A minibinder against Tepidibacillus dephospho-CoA kinase

The starting design was an 83-residue helical minibinder that lay against dephospho-CoA kinase from Tepidibacillus, mainly through its second helix. Every structure and outcome here is an in silico prediction, not a measurement.

Target sequence: MLIGLTGGIGSGKSTVSKLFAKYGIPVIDVDQIAREIVKPGEEAWQMIIDHFGSEILLPDQTIDRKKLGKIIFNDSQKREILNEITHPIIFASLVKRAKELQTKYDHVIVDIPLLFESKRERLFDLIVVVYVDPKIQLSRLMERDRITKEEALSKIRAQLDLNLKKEMADIVIDNSLGISNTELQVVECIKKWYGKLD

Starting design: EKISANELLGRSKEQAKKEGLNDEELELVVEDFVNFYEIWLIVKDEDETEDDFSLFAAKYRPPGSKNPFGYNPEKIREKVRRR

Predicted complex (target, then binder):
Amino acid sequence: MLIGLTGGIGSGKSTVSKLFAKYGIPVIDVDQIAREIVKPGEEAWQMIIDHFGSEILLPDQTIDRKKLGKIIFNDSQKREILNEITHPIIFASLVKRAKELQTKYDHVIVDIPLLFESKRERLFDLIVVVYVDPKIQLSRLMERDRITKEEALSKIRAQLDLNLKKEMADIVIDNSLGISNTELQVVECIKKWYGKLD
Amino acid sequence: EKISANELLGRSKEQAKKEGLNDEELELVVEDFVNFYEIWLIVKDEDETEDDFSLFAAKYRPPGSKNPFGYNPEKIREKVRRR
């Protein structure tokens, strides 16, 4: 199965992702894919050069990311062009890597922080959402950012979609009760996935 | 201020509501945000993480913009009219 992993503010998604990896479930990172598709000689690399010119290259033929960044964030048309080049290639590479891993592994996780917002639900056989109790989310946010309760509540209210994401999920990992409890839930997921291969 | 991509999106949606955008217009704000985030994945430094996106978005926000990542309300409304 291809499994999407996501969560919201203060949920601890990275902790859950590392736990799945600890137990031998391959995890695909979309950030790493984005870096790989623009390496010298890759399709997206060539298309970017064709549009933006070779002056955005460093001497080693890698893209000068700071120079490209300045170009695209001050020019919405160039930003749209870069997105049109890279967006389909990122997800084609994601699917390709998932298929390659599925030749060795029955279950593959893709770590996507904006899974529902990008409308990528249909790529996955299952969606796992990392959930945290609102009181715990508040406490973790206050400690992480060193802010008051009111400031943390304002940030949580600005992001009200974690409960909605929980409702859309096939599986919920509750990260409210400490890492040992979270680890047990991850182990139970893995047992169910492999135990159903009878 | 260093905040997650999900937190920045939530703030952006809240600001869009204050500016009078309806549900259909909010969907386009979300779409623009996702596209902006994916572009950042291409241009970011190797050691930057999801939480660094908000610093990048703030750096290139248009002067005088009230929205957290710089969506243009008039372009969004225009897109809705063309549908």
């Amino acid at each position: 199965m291809l499994i999407g992993l996501t969560g919201g503010i203060g949920s601890g998604k990275s902790t859950v992702s590392k736990l799945f990896a600890k137990y031998g479930i391959p995890v695909i990172d979309v950030d790493q894919i984005a870096r790989e598709i623009v390496k010298p000689g890759e399709e997206a690399w060539q298309m970017i050069i064709d549009h933006f010119g070779s002056e955005i290259l460093l001497p080693d033929q890698t893209i000068d990311r700071k120079k490209l960044g300045k170009i695209i964030f001050n020019d919405s048309q160039k930003r749209e062009i870069l997105n049109e080049i890279t967006h389909p290639i990122i997800f084609a590479s994601l699917v390709k890597r998932a298929k390659e891993l599925q030749t060795k592994y029955d279950h593959v996780i893709v770590d996507i922080p904006l899974l529902f917002e990008s409308k990528r639900e249909r790529l996955f056989d299952l969606i796992v959402v990392v959930y945290v109790d609102p009181k715990i989310q508040l406490s973790r946010l206050m400690e992480r950012d060193r802010i008051t309760k009111e400031e943390a509540l304002s940030k949580i209210r600005a992001q009200l979609d974690l409960n909605l994401k929980k409702e859309m999920a096939d599986i919920v990992i509750d990260n409210s009760l400490g890492i040992s409890n979270t680890e047990l839930q991850v182990v139970e997921c893995i047992k169910k996935w492999y135990g159903k291969l009878d | 201020e260093k905040i997650s991509a999900n937190e920045l999106l939530g703030r952006s949606k809240e600001q869009a509501k204050k500016e009078g955008l309806n549900d259909e217009e909010l969907e386009l704000v979300v779409e623009d945000f996702v596209n902006f985030y994916e572009i950042w994945l291409i241009v970011k430094d190797e050691d930057e993480t999801e939480d660094d996106f908000s610093l990048f978005a703030a750096k290139y926000r248009p002067p005088g913009s009230k929205n957290p990542f710089g969506y243009n309300p008039e372009k969004i409304r225009e897109k809705v009219r063309r549908r």

Binder helix 2 ran from target Leu114 and Glu117, past His87, to Ile72, Phe73 and Arg79. Helix 1 lay by the target loops carrying Ile9 and Pro113, and helix 3 reached target Lys70 and Phe73. Each mutant altered the binder and was compared with the template, the best design up to that point.

Mutant 1. The predicted affinity of Y60F came out about even with the template. In helix 3, Tyr60 had rested against target Lys70 and Phe73, whereas Phe60 met Phe73 and Arg79. The hydroxyl appeared dispensable, and the template stayed.

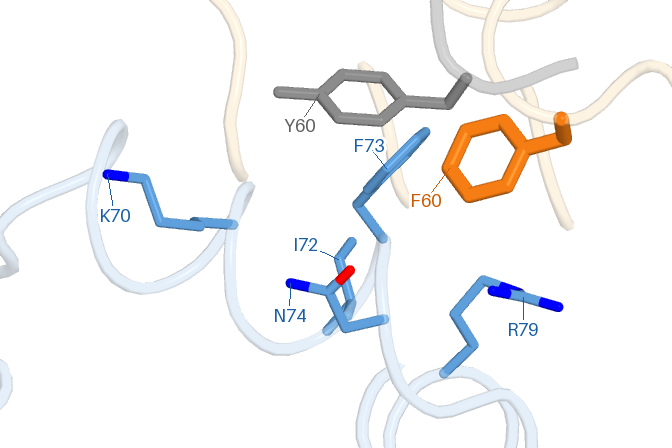
Y60F near target Lys70, Phe73 and Arg79, with the old side chain gray, the new one orange and target residues blue. Here and below, any dashes link polar atoms that lie close in one sampled model; the text follows the consensus of the predictions, so the two can differ.

Mutant 2. E38D gave no real change in predicted binding. The shorter acid in helix 2 kept the hydrogen bond to target His87 and added a salt bridge to target Arg120. Those gains may have been offset elsewhere, as binder Asn6 lost its hydrogen bond to the target Pro113 backbone. Glu38 was retained.

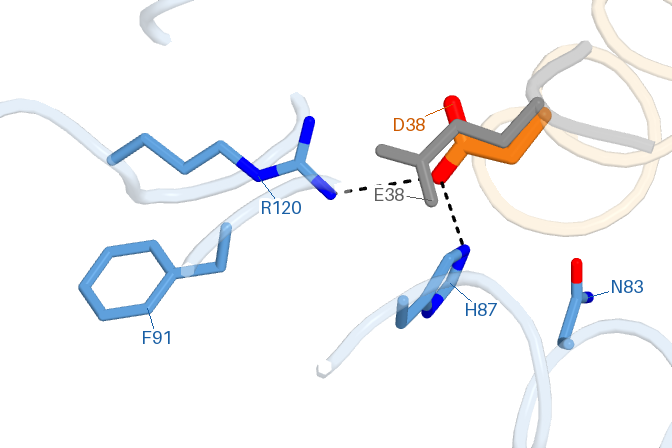
E38D beside target His87 and Arg120.

Mutant 3. With F36L and I39A, the binder was expected to bind far more tightly. Leu36 kept the contacts of Phe36 with target Phe73 and Arg79 and added Ile72. Ala39 still touched target Ile72 and Arg79, and formed a backbone hydrogen bond with target Asn83, while binder Asp32 gained a salt bridge to Arg79. Smaller side chains plausibly let helix 2 seat better, although neither mutation was tested alone. This became the template.

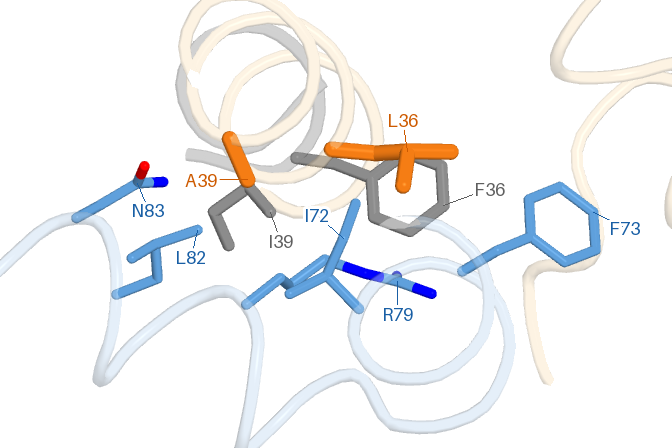
F36L and I39A among target Ile72, Phe73, Arg79 and Asn83.

Mutant 4. The predicted effect of L36D with K79Y was detrimental. Asp36 paired with target Arg79 but gave up the contacts of Leu36 with target Ile72 and Phe73, and binder Asp32 lost its own bridge to that arginine. In helix 4, replacing binder Lys79 with tyrosine removed a salt bridge to target Glu80. Either the lost nonpolar cover or the lost ion pairs could explain the decline, and neither mutation was kept.

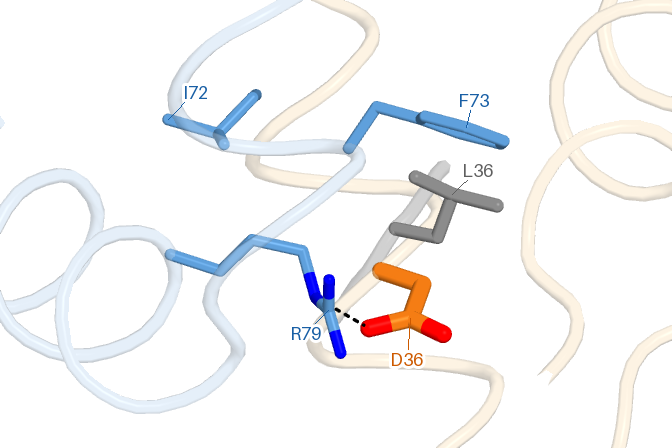
L36D facing target Ile72, Phe73 and Arg79.

Mutant 5. The E38Q mutant fell behind the template in predicted affinity. Gln38 still hydrogen-bonded to target His87 but could not make the salt bridge that Glu38 formed with target Arg120 in this template. Since the two side chains are similar in size, the missing charge was the likely cause. Glu38 stayed.

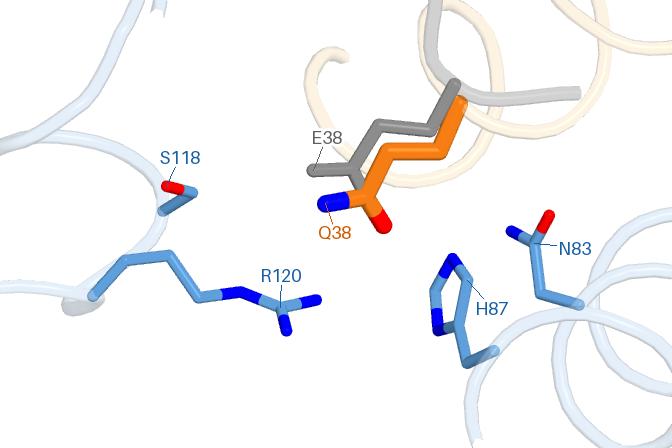
E38Q beside target His87 and Arg120.

Mutant 6. L9F with Y60R made a worse binder in the model. Leu9, in helix 1, had touched target Glu117; Phe9 also reached target Phe116, Lys119 and Leu160. The binder shifted, however, and its Asn6 lost hydrogen bonds to target Pro113 and Lys165. Arg60 left target Lys70 and brought a positive charge close to target Arg79. Crowding, repulsion or both may have been responsible, and the pair was dropped.

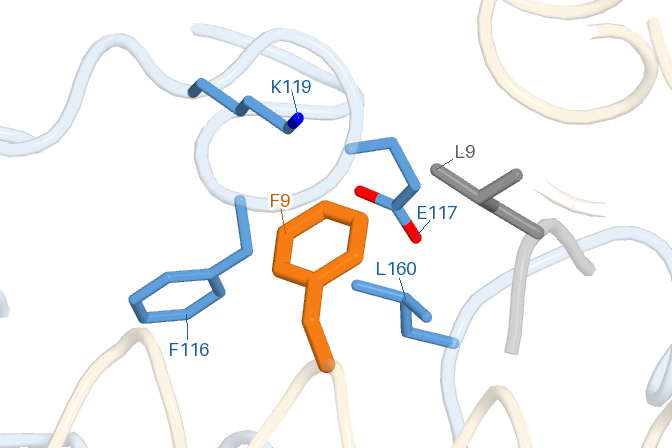
L9F near target Phe116, Glu117, Lys119 and Leu160, with the old binder laid onto the new pose.

Mutant 7. With A5L, the binder was predicted to bind more tightly. Ala5, in helix 1, had made no steady target contact in the template, whereas leucine reached target Pro113 and Leu114. Covering this nonpolar loop apparently outweighed the loss of the hydrogen bond from binder Asn6 to the Pro113 backbone. A5L joined F36L and I39A in the template.

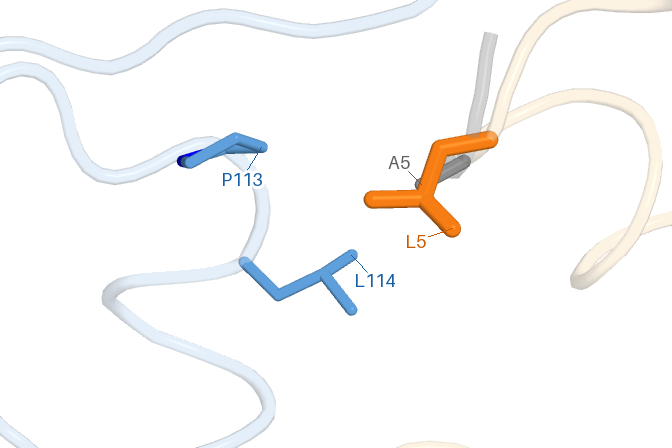
A5L against target Pro113 and Leu114.

Mutant 8. Y60F with N72Y had a detrimental effect on computed affinity. Phe60 preserved the contacts with target Lys70 and Phe73, and binder loop position 72 had no lasting contact as either residue. The contacts did not explain the loss, though the earlier neutral result for Y60F cast suspicion on N72Y. The template was unchanged.

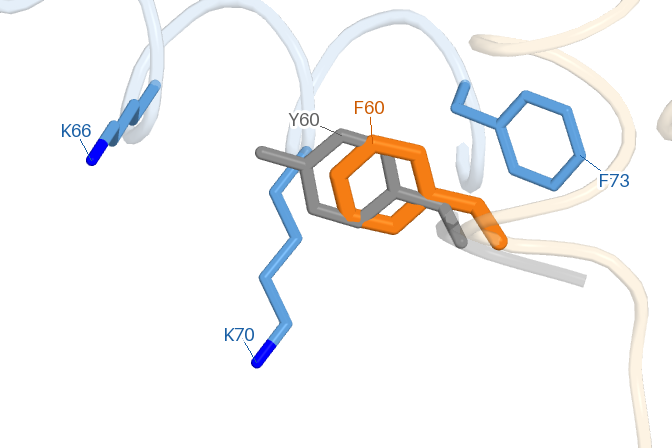
Y60F near target Lys66, Lys70 and Phe73.

Mutant 9. The mutant carrying N6L and Y60F was about level with the template in predicted affinity. Asn6, by now without its hydrogen bonds, had touched target Ile9; Leu6 touched Gly8 instead. Phe60 matched the tyrosine's contacts. Trading one loop contact for another seemed to matter little, and neither mutation was adopted.

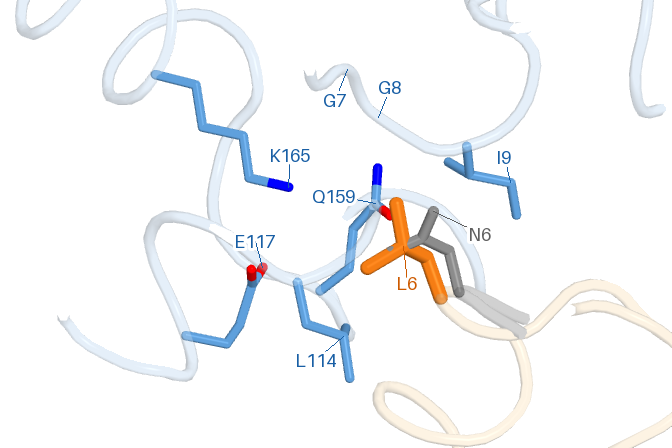
N6L beside target Gly7, Gly8 and Ile9.

Mutant 10. L28V with R61I left modelled binding essentially unchanged. Position 28, in helix 2, stayed clear of the target, and loop position 61 only grazed target Phe73 as either arginine or isoleucine. Both were probably too peripheral to matter, and the template stood.

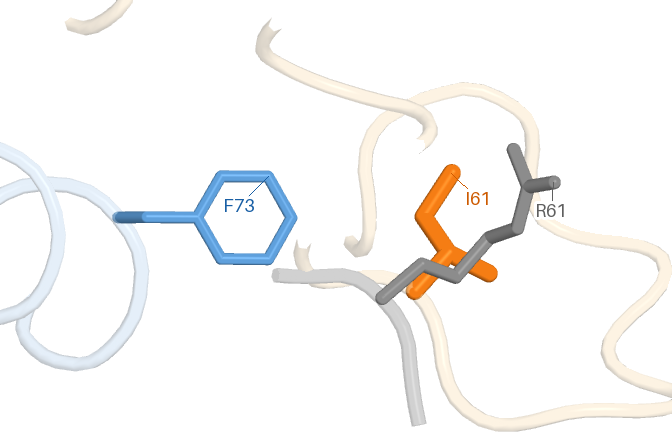
R61I near target Phe73.

Mutant 11. With E38D and Y60F, the binder was expected to bind about as tightly. Asp38 retained both the hydrogen bond to target His87 and the salt bridge to Arg120, while Phe60 stayed on target Lys70 and Phe73. Alongside E38Q, this suggested that charge mattered more at position 38 than the length of the acid. Neither mutation was carried forward.

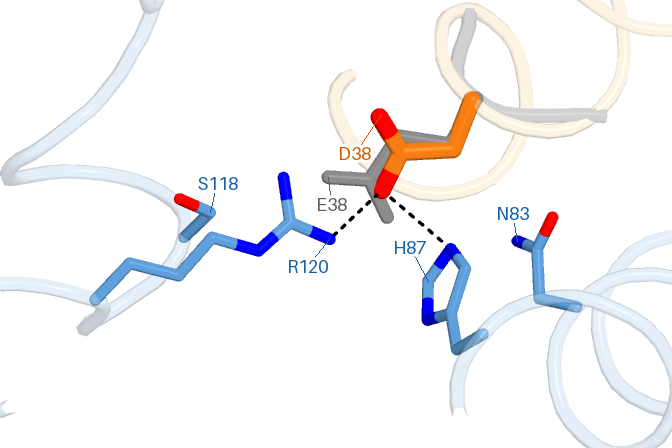
E38D beside target His87 and Arg120.

Mutant 12. The expected effect of N35D with N72Y was detrimental. Asp35, in helix 2, kept the contact with target Arg79 and the backbone hydrogen bond to Asn83, but put a negative charge near target Glu80. Repulsion was plausible, yet Tyr72, again away from the target, had also been present in mutant 8, so the blame could not be assigned. Both were discarded.

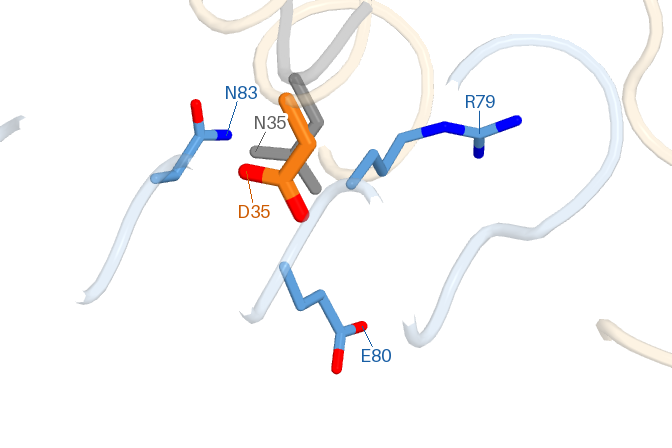
N35D among target Arg79, Glu80 and Asn83.

Mutant 13. The predicted affinity of D32G with A39D came out far behind the template. Gly32 lost the salt bridge to target Arg79, and glycine also tends to weaken helices. Asp39 hydrogen-bonded to target Asn83 but left Arg79 and set a carboxylate against nonpolar target Ile72 and Leu82, probably at a cost in desolvation. Their separate effects were unknown, and neither was kept.

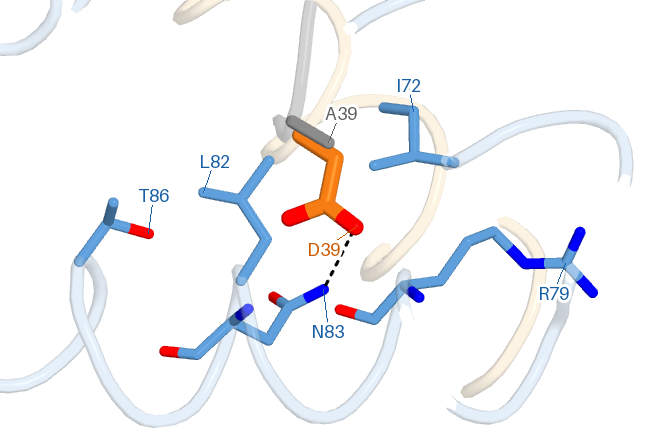
A39D among target Ile72, Arg79, Leu82 and Asn83.

Mutant 14. S65V brought no appreciable change in computed binding. This binder loop position made no sustained contact with the target as serine or valine, which fitted the result. The template kept Ser65.

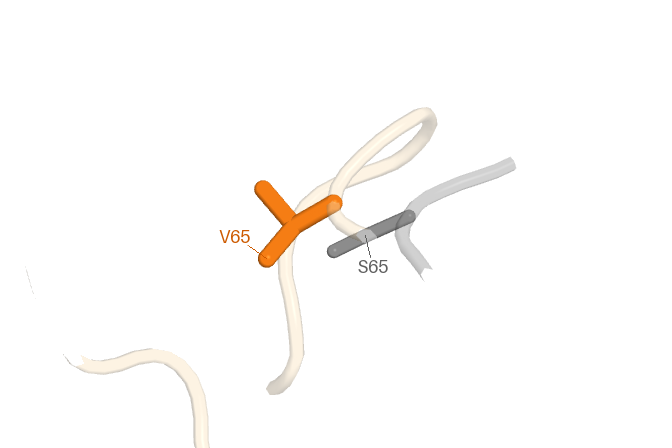
S65V, with no target residue close enough to be drawn.

Mutant 15. With E38Y, the binder was predicted to bind far less tightly. Tyr38 lay against target His87 and Phe91 and hydrogen-bonded to the Pro113 backbone, but forfeited the His87 hydrogen bond and the Arg120 salt bridge. Binder Leu36 also lost target Ile72, and Ala39 its backbone bond to target Asn83. The ring's bulk probably disturbed helix 2, compounding the loss of charge. Glu38 remained.

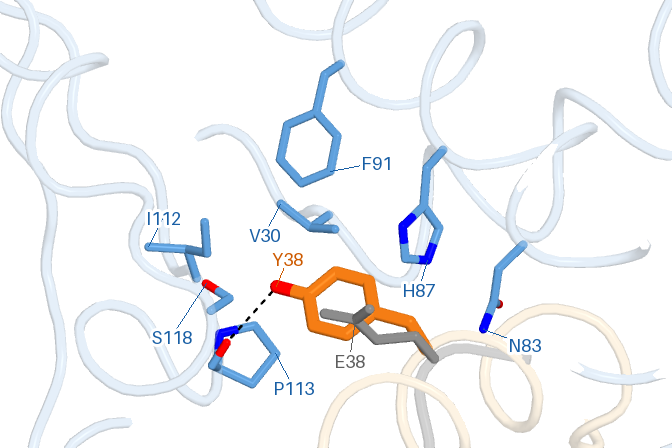
E38Y among target His87, Phe91 and Pro113.

Mutant 16. L36M with E38Y was strongly detrimental to predicted affinity. Met36 touched target Phe73 and Arg79 but not Ile72, and Tyr38 repeated its previous contacts, again without target Arg120. E38Y alone had caused a large loss, so little could be concluded about methionine except that it offered no rescue. The template stood.

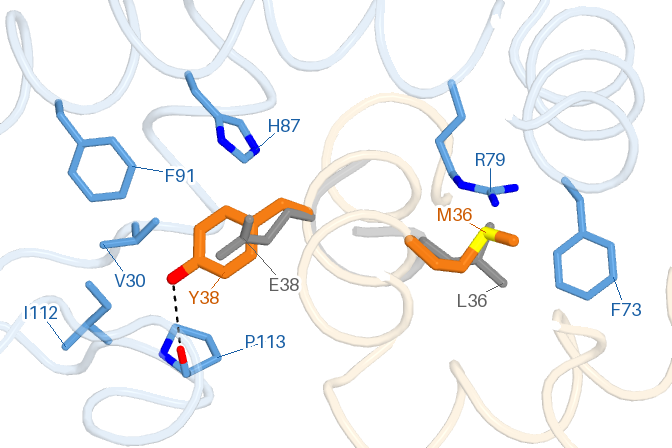
L36M and E38Y near target Phe73, Arg79, His87 and Phe91.

The best design was mutant 7, carrying A5L, F36L and I39A. Its interface was modelled with confidence, and it was predicted to bind far better than the start.

Final design: EKISLNELLGRSKEQAKKEGLNDEELELVVEDFVNLYEAWLIVKDEDETEDDFSLFAAKYRPPGSKNPFGYNPEKIREKVRRR

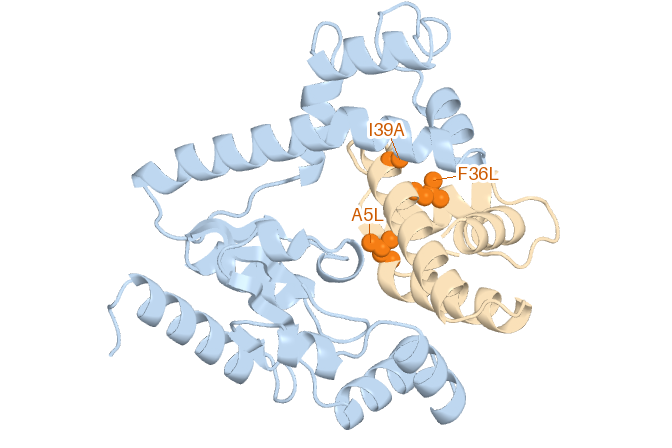
The final complex, with the target pale blue, the binder pale orange and side chains that differ from the start as orange spheres.

Overall, the predictions favored compact nonpolar side chains where helix 2 met target Ile72, Phe73 and Arg79, namely Leu36 and Ala39 together, and a longer one, Leu5, over target Pro113 and Leu114. They favored an acid at binder position 38, facing target His87 and Arg120, and accepted either aromatic residue tried at position 60, beside target Phe73. The salt bridges from binder Asp32 to target Arg79 and from binder Lys79 to target Glu80 looked worth preserving, although neither was tested alone. The clearest thing to avoid was a neutral or bulky replacement for Glu38. On evidence from paired mutations only, the predictions also disfavored aspartate at binder positions 35, 36 and 39, Gly32, Phe9, Arg60 and Tyr72.